The target is an HMG box domain-containing protein from Oikopleura dioica.

Target sequence: MGRAKKDPNAPKRPQTAFFLFAADNRADAKKCLPEGSRVSEVAKKLGVMWKEVDAKTKEKYQSQAEENKAKYAEEMEAYRNSQAVTANDSE

Starting nanobody, numbered sequentially along the chain: QVQLVESGGGLVQAGGSLRLSCAASGIDFSKYQLAWYRQDPGKQRALVARISIGGNAVYDDSVKGRFTISRDNAKNTVHLQMNSLKPEDTAVYYCNALDLSTLRFYWGQGTQVTVSS

This is the structural model for those sequences.
């Protein structure tokens, strides 16, 4: 029974490099598809665009995702410290 | 067991330079994102500089152009070259390693940097 219920105040896990790319490119992907295309078809198009993107652009999003992971780790430490005051009893 | 050990801190006059070093045992730095943080009294630690596994560096705006982070994976070390130091750079500086798969931090014990006017 070591699992706690999810806390809505806990930091949210960081988005992947692909997700960051997709957020920036969703409108362009939609323009390549028929009007009214399903969300799944837009996602498929974004996946193709991501596989074909130049290496410099891919590295940009991967670097952003790494920065977001570091920020998440910072936020999690602050969150745990605020929740675990009694758990920090002296060793 | 993991241990990060900082060195190179001290007292320096404004305009001077220091080079901070951090050596690791128990982990292979080549697999970690590395960083330097600073802590002012009564505040949370703040990012100064970060360097990715691939060597891409990011800096706090207040230190851009003056500080340089670098890594030497063969020696299992990370460094912070601090040039054009200002009194506001005075703080305890901490070495930090982040495992990107577990999102777990390792911290050093800190080294004091004091910049006199």

All structures and outcomes here are computed predictions, unverified by experiment.

## Step 1: position 98

Q: Does swapping the binder's Leu98 to Ile make it bind better?

A: No, it is predicted to bind worse. Leu98, in the CDR3 loop, rests against the target's Lys69 and Ala70, while the variant cannot be placed reliably. Isoleucine branches nearer the backbone, which may spoil the fit. The starting design remains the current lead.

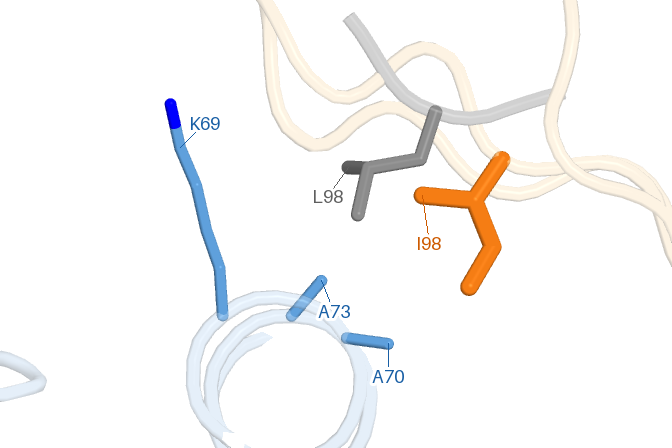
Leu98 to Ile near target Lys69, Ala70 and Ala73, with the old side chain gray, the new one orange and target residues blue. The close-ups each come from a single predicted structure, whose polar contacts are dashed; a bond that most other predictions lack is treated as absent in the text.

## Step 2: positions 50, 52 and 98

Q: Does the binder attach better after Arg50 to Lys, Ser52 to Glu and Leu98 to Pro?

A: No, it is expected to attach less well, and the swaps are dropped. In the lead's CDR2, Arg50 touches target Ala70 and forms a salt bridge with Glu74, while Ser52 only grazes Glu66. The variant has no dependable pose. Glutamate may be repelled by this acidic surface and proline may distort CDR3, but the effects cannot be separated.

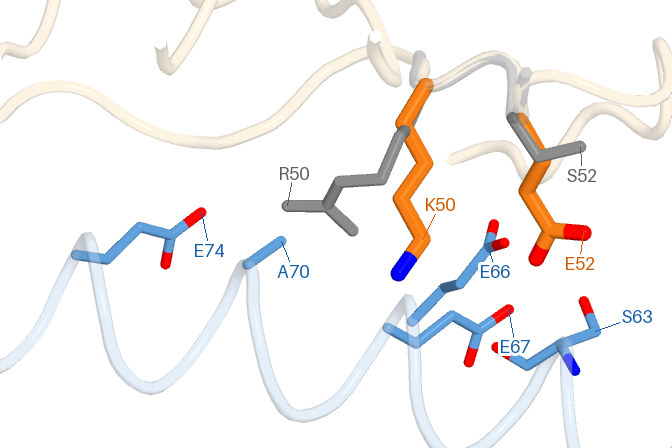
Arg50 to Lys and Ser52 to Glu, overlaid on the earlier pose near target Glu66, Glu67 and Glu74.

## Step 3: position 54

Q: Is Gly54 to Phe an improvement in binding?

A: Yes, a predicted improvement. Glycine at this CDR2 position makes no lasting contact, whereas phenylalanine lies against the target's Glu59 and Gln62. The binder's Ile53 also gains contact with target Glu66. Even polar side chains have hydrocarbon stems that a ring can cover, which probably explains the gain. This becomes the current lead.

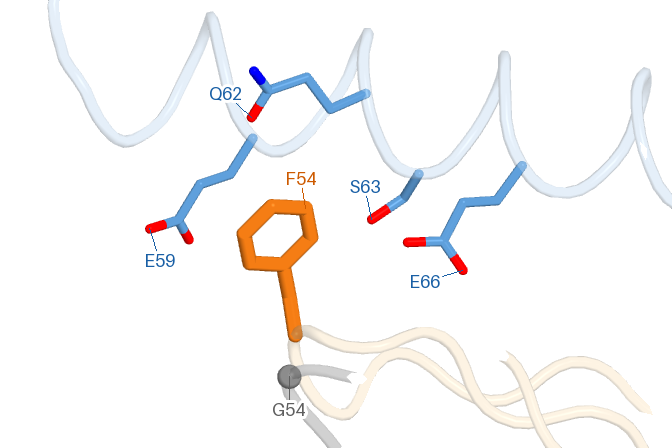
Gly54 to Phe beside target Glu59, Gln62, Ser63 and Glu66.

## Step 4: position 50

Q: Does Arg50 to Ser enhance affinity over the current lead?

A: No, predicted affinity is greatly diminished. In this lead, Arg50 forms salt bridges with target Glu67 and Glu74 and touches Ala70. With serine, no trustworthy complex emerges, plausibly because this design depends on a positive charge facing those acids. Arg50 stays.

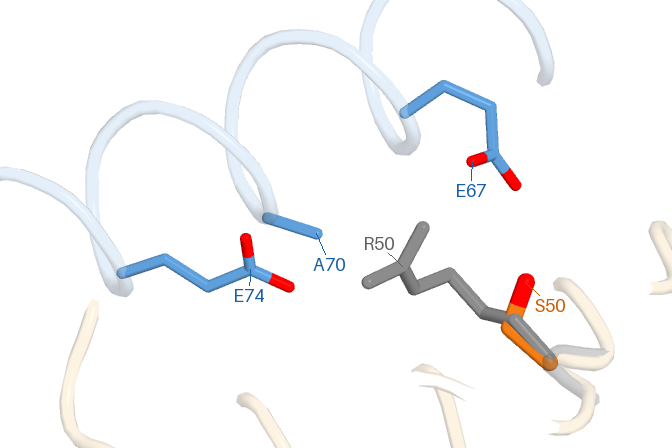
Arg50 to Ser, overlaid on the earlier pose near target Glu67, Ala70 and Glu74.

## Step 5: positions 33, 56 and 103

Q: Is binding better after Gln33 to Arg, Asn56 to Tyr and Leu103 to Val, or not?

A: Better, by prediction, and all three enter the current lead. In CDR1, Arg33 keeps glutamine's contact with target Glu66 but loses its hydrogen bond to that residue's backbone. In CDR2, Tyr56 trades asparagine's hydrogen bond with target Ser63 for packing and a hydrogen bond at Glu59. In CDR3, Val103 still touches target Lys69 and Tyr72 but no longer Pro14.

The binder's Leu100 gains a backbone hydrogen bond to Lys69, while its Arg50 loses the Glu74 salt bridge and its Arg104 leaves target Arg80. No single swap can take the credit.

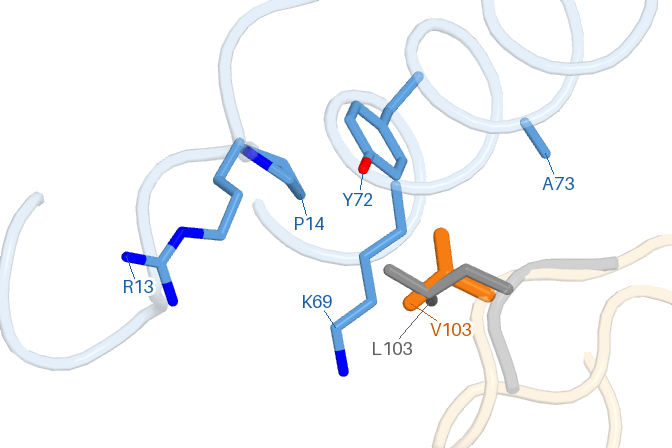
Leu103 to Val near target Pro14, Lys69 and Tyr72.

## Step 6: positions 54, 56 and 103

Q: Do Phe54 to Ser, Tyr56 to Asn and Val103 to Leu make the binder bind better?

A: No, modelled binding is far worse, so the lead is unchanged. The swaps remove both rings covering target Glu59 and enlarge the side chain facing Lys69 and Tyr72. The variant's position on the target is uncertain. Losing the rings is a plausible cause, though this step cannot show it.

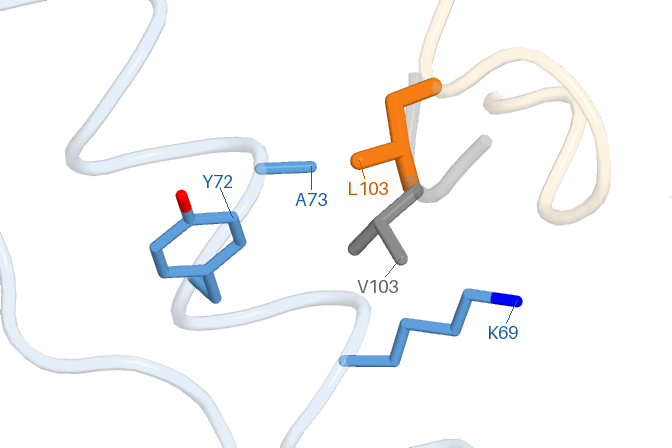
Val103 to Leu beside target Lys69, Tyr72 and Ala73.

## Step 7: position 50

Q: Does the present lead attach better after Arg50 to Ser?

A: Yes, it is predicted to attach far better, and this becomes the current lead. Serine replaces arginine's packing and salt bridge at target Glu67 with a hydrogen bond. The binder's Ser52 and Tyr56 settle against target Ser63, and Tyr56 also reaches Lys60, though it loses its hydrogen bond to Glu59.

The same swap fares badly in step 4, so context matters. A likely difference is the binder's Arg33, which forms a salt bridge with Glu67 in the new design. With that charge supplied, a small residue at 50 may let CDR2 sit closer.

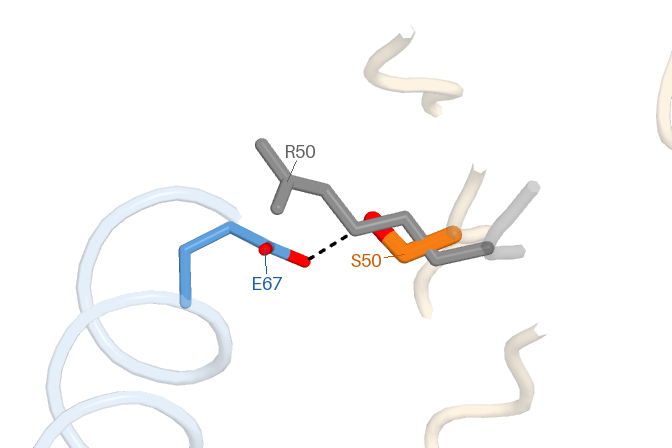
Arg50 to Ser beside target Glu67.

## Step 8: positions 52, 100 and 104

Q: Do Ser52 to Leu, Leu100 to Ala and Arg104 to Ala improve binding?

A: No, they bring a large predicted regression and are discarded. In the lead, Ser52 hydrogen-bonds to target Ser63, Leu100 leans on Glu66 with its backbone bonded to Lys69, and Arg104 touches the like-charged Arg80. No reliable pose is found for the variant. Any relief from repulsion may be outweighed by crowding at 52 or lost packing at 100.

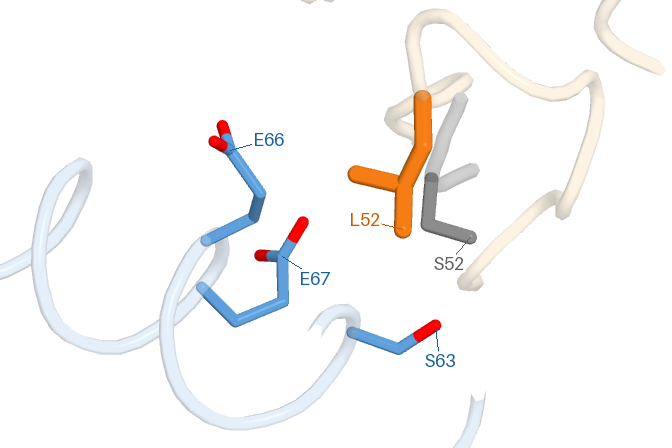
Ser52 to Leu near target Ser63, Glu66 and Glu67.

## Step 9: position 54

Q: Does Phe54 to Asn show enhanced affinity over the current lead?

A: No, computed affinity is diminished. Asparagine touches target Glu59 but not Gln62, and the binder's Tyr56 loses contact with Glu59 and Lys60. The smaller side chain seems to cover too little of the helix, so Phe54 stays.

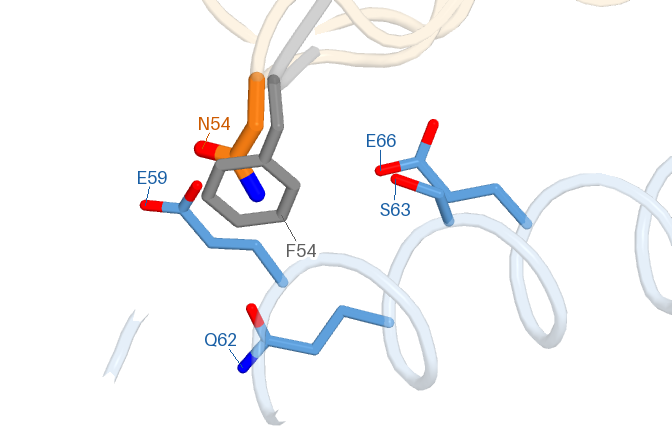
Phe54 to Asn near target Glu59 and Gln62.

## Step 10: position 56

Q: Is binding better after Tyr56 to Phe, or not?

A: Not better; it is predicted to be about the same. Either ring lies against the target's Glu59, Lys60 and Ser63, suggesting that tyrosine's hydroxyl adds little here. The lead keeps Tyr56.

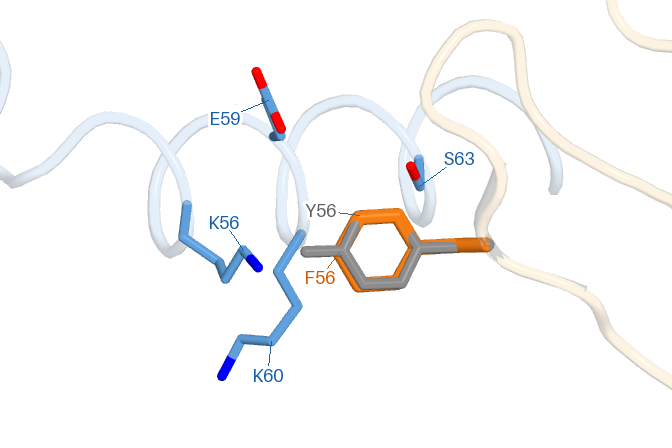
Tyr56 to Phe against target Glu59, Lys60 and Ser63.

## Step 11: positions 53, 56 and 105

Q: Do Ile53 to Leu, Tyr56 to Met and Phe105 to Trp raise binding?

A: No, predicted binding falls sharply, and none is kept. Leu53 preserves the packing and backbone hydrogen bond at target Glu66, but Met56 touches only Ser63, giving up Glu59 and Lys60. In CDR3, Trp105 holds target Ala70, Ala73 and Glu74 but loses Glu77.

The binder's framework suffers too: Tyr37 stops packing against Glu74, and Trp107 loses its hydrogen bond to Glu77. Its Leu100 and Val103 gain contact with Lys69 and Ala73 respectively, and its Arg104 moves away from Arg80's charge, apparently without making up the loss. Blame cannot be pinned on one swap.

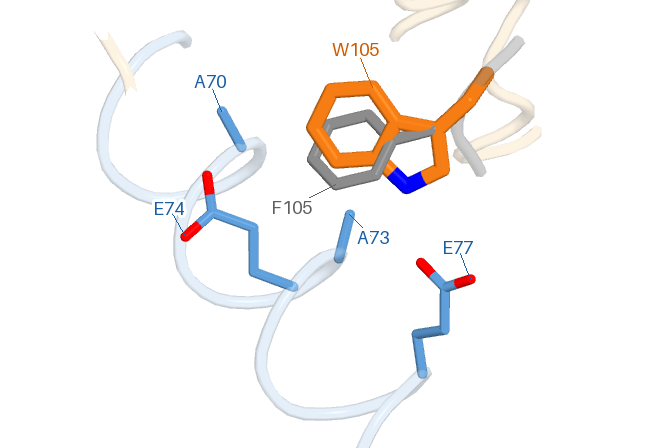
Phe105 to Trp near target Ala70, Ala73, Glu74 and Glu77.

## Step 12: position 52

Q: Does the binder attach better after Ser52 to Lys?

A: No, it is expected to attach much less well. Lysine still touches and hydrogen-bonds to target Ser63, but the binder's Tyr56 comes away from Glu59, Lys60 and Ser63. Although a positive charge might seem to suit the nearby acids, the long side chain probably props CDR2 off the helix. Ser52 stays.

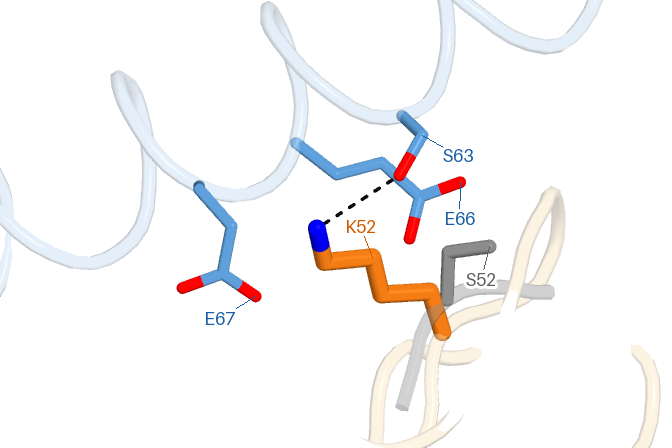
Ser52 to Lys near target Ser63, Glu66 and Glu67.

## Step 13: position 54

Q: Is Phe54 to Ser, on its own, an improvement?

A: No, a predicted regression. Serine keeps contact with target Glu59 and adds a hydrogen bond to Ser63, but loses Gln62. The binder's Tyr56 also slips off Glu59 and Lys60. The new bond appears a poor substitute for the ring, which the lead retains.

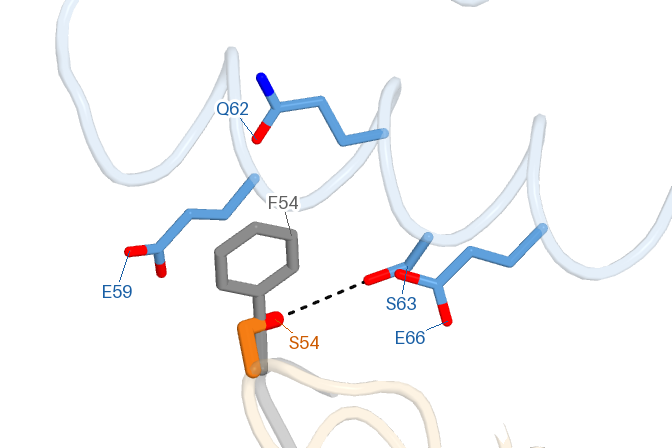
Phe54 to Ser near target Glu59, Gln62 and Ser63.

## Step 14: positions 53, 54 and 98

Q: Do Ile53 to Thr, Phe54 to Val and Leu98 to Ser enhance affinity?

A: No, modelled affinity is greatly diminished, and the lead stands. The original residues cover target Glu66, Glu59 with Gln62, and Lys69 with Ala70, respectively. The variant lacks a convincing placement, perhaps because every swap strips away hydrophobic surface. Their separate shares are unknown.

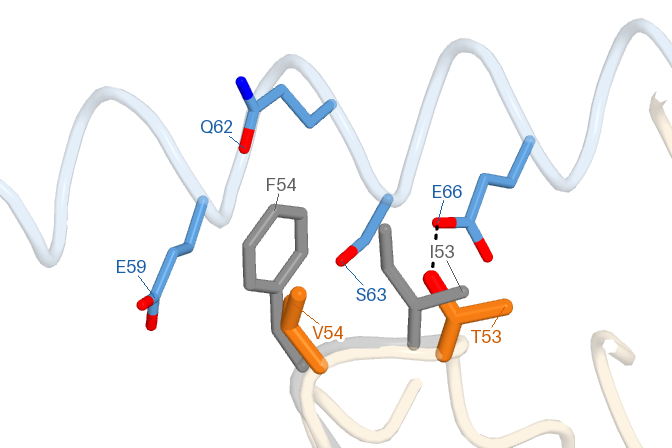
Phe54 to Val and Ile53 to Thr near target Glu59, Gln62 and Glu66.

## Step 15: position 54

Q: Is binding better after Phe54 to Gln, or not?

A: It is predicted to be worse. Glutamine touches target Glu59 and hydrogen-bonds to Ser63 and Glu66, yet gives up Gln62. Exposed hydrogen bonds compete with water, so they may be worth less than the ring's packing. Phe54 remains.

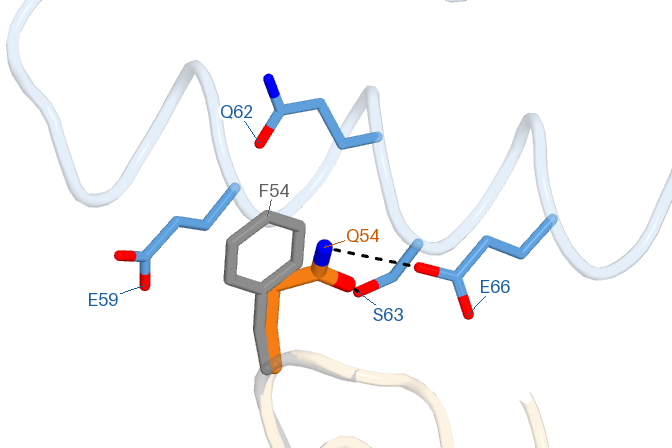
Phe54 to Gln near target Glu59, Gln62, Ser63 and Glu66.

## Step 16: position 52

Q: Does Ser52 to Ala make the binder bind better?

A: No, computed binding goes down. Alanine still sits against target Ser63 but cannot make serine's hydrogen bond. Small size alone seems insufficient, and the lead keeps its hydroxyl.

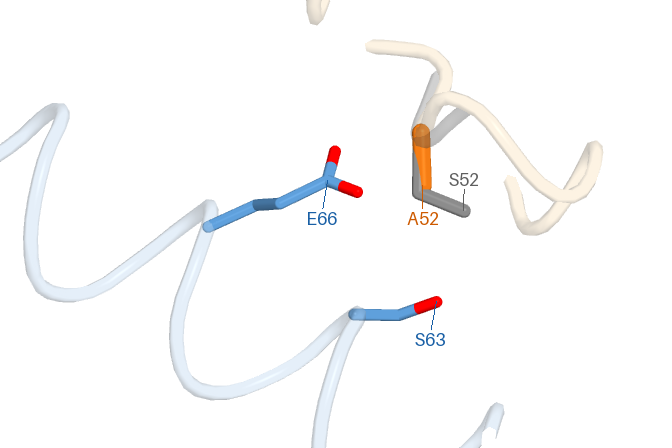
Ser52 to Ala beside target Ser63 and Glu66.

## Step 17: position 54

Q: Does the binder attach better after Phe54 to Leu?

A: No, it is predicted to attach less well, so the swap is dropped. Leucine touches target Glu59 but misses Gln62, although the binder's Leu100 gains contact with Lys69. Hydrophobicity alone apparently cannot replace the ring's breadth and reach.

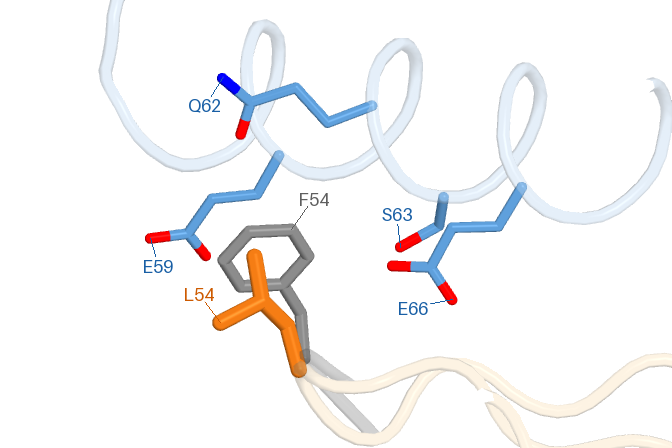
Phe54 to Leu near target Glu59 and Gln62.

## The final design

The best design is the lead from step 7, carrying Gln33 to Arg, Arg50 to Ser, Gly54 to Phe, Asn56 to Tyr and Leu103 to Val. It has a confidently modelled interface and is predicted to bind far better than the start.

Final sequence: QVQLVESGGGLVQAGGSLRLSCAASGIDFSKYRLAWYRQDPGKQRALVASISIFGYAVYDDSVKGRFTISRDNAKNTVHLQMNSLKPEDTAVYYCNALDLSTVRFYWGQGTQVTVSS

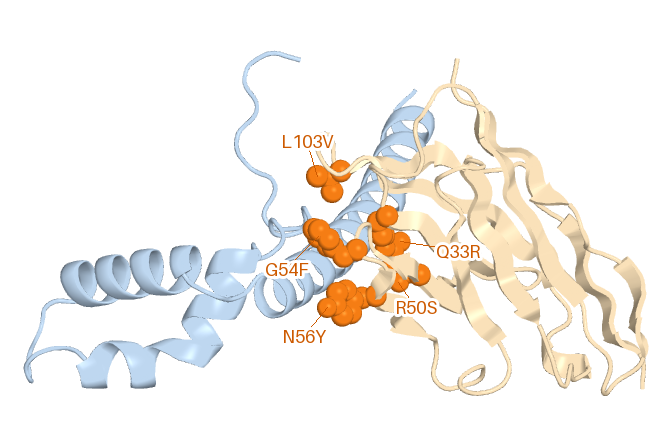
The whole final complex, with the target pale blue, the binder pale orange and side chains that differ from the start as orange spheres.

## What this target wants

The predictions favor a binder that lies along the target's acid-rich helical surface from Glu59 to Arg80. At one end, they favor rings: Phe at binder position 54, spanning target Glu59 and Gln62, and Tyr or Phe at 56, over Glu59, Lys60 and Ser63. In the middle, they favor small hydrogen-bonding serines at 52 and 50, facing target Ser63 and Glu67, with the binder's Arg33 supplying positive charge.

The best design also places hydrophobic Ile53, Leu98, Leu100, Val103 and Phe105 along the target from Glu66 to Glu77, while framework Tyr37 and Trp107 hydrogen-bond to target Glu74 and Glu77. Of these binder positions, only 98 is tested alone, and it prefers Leu to Ile.

The predictions argue against smaller or polar replacements for Phe54, adding bulk or removing the hydroxyl at 52, and giving up Arg50 in a design with no other positive charge facing target Glu67.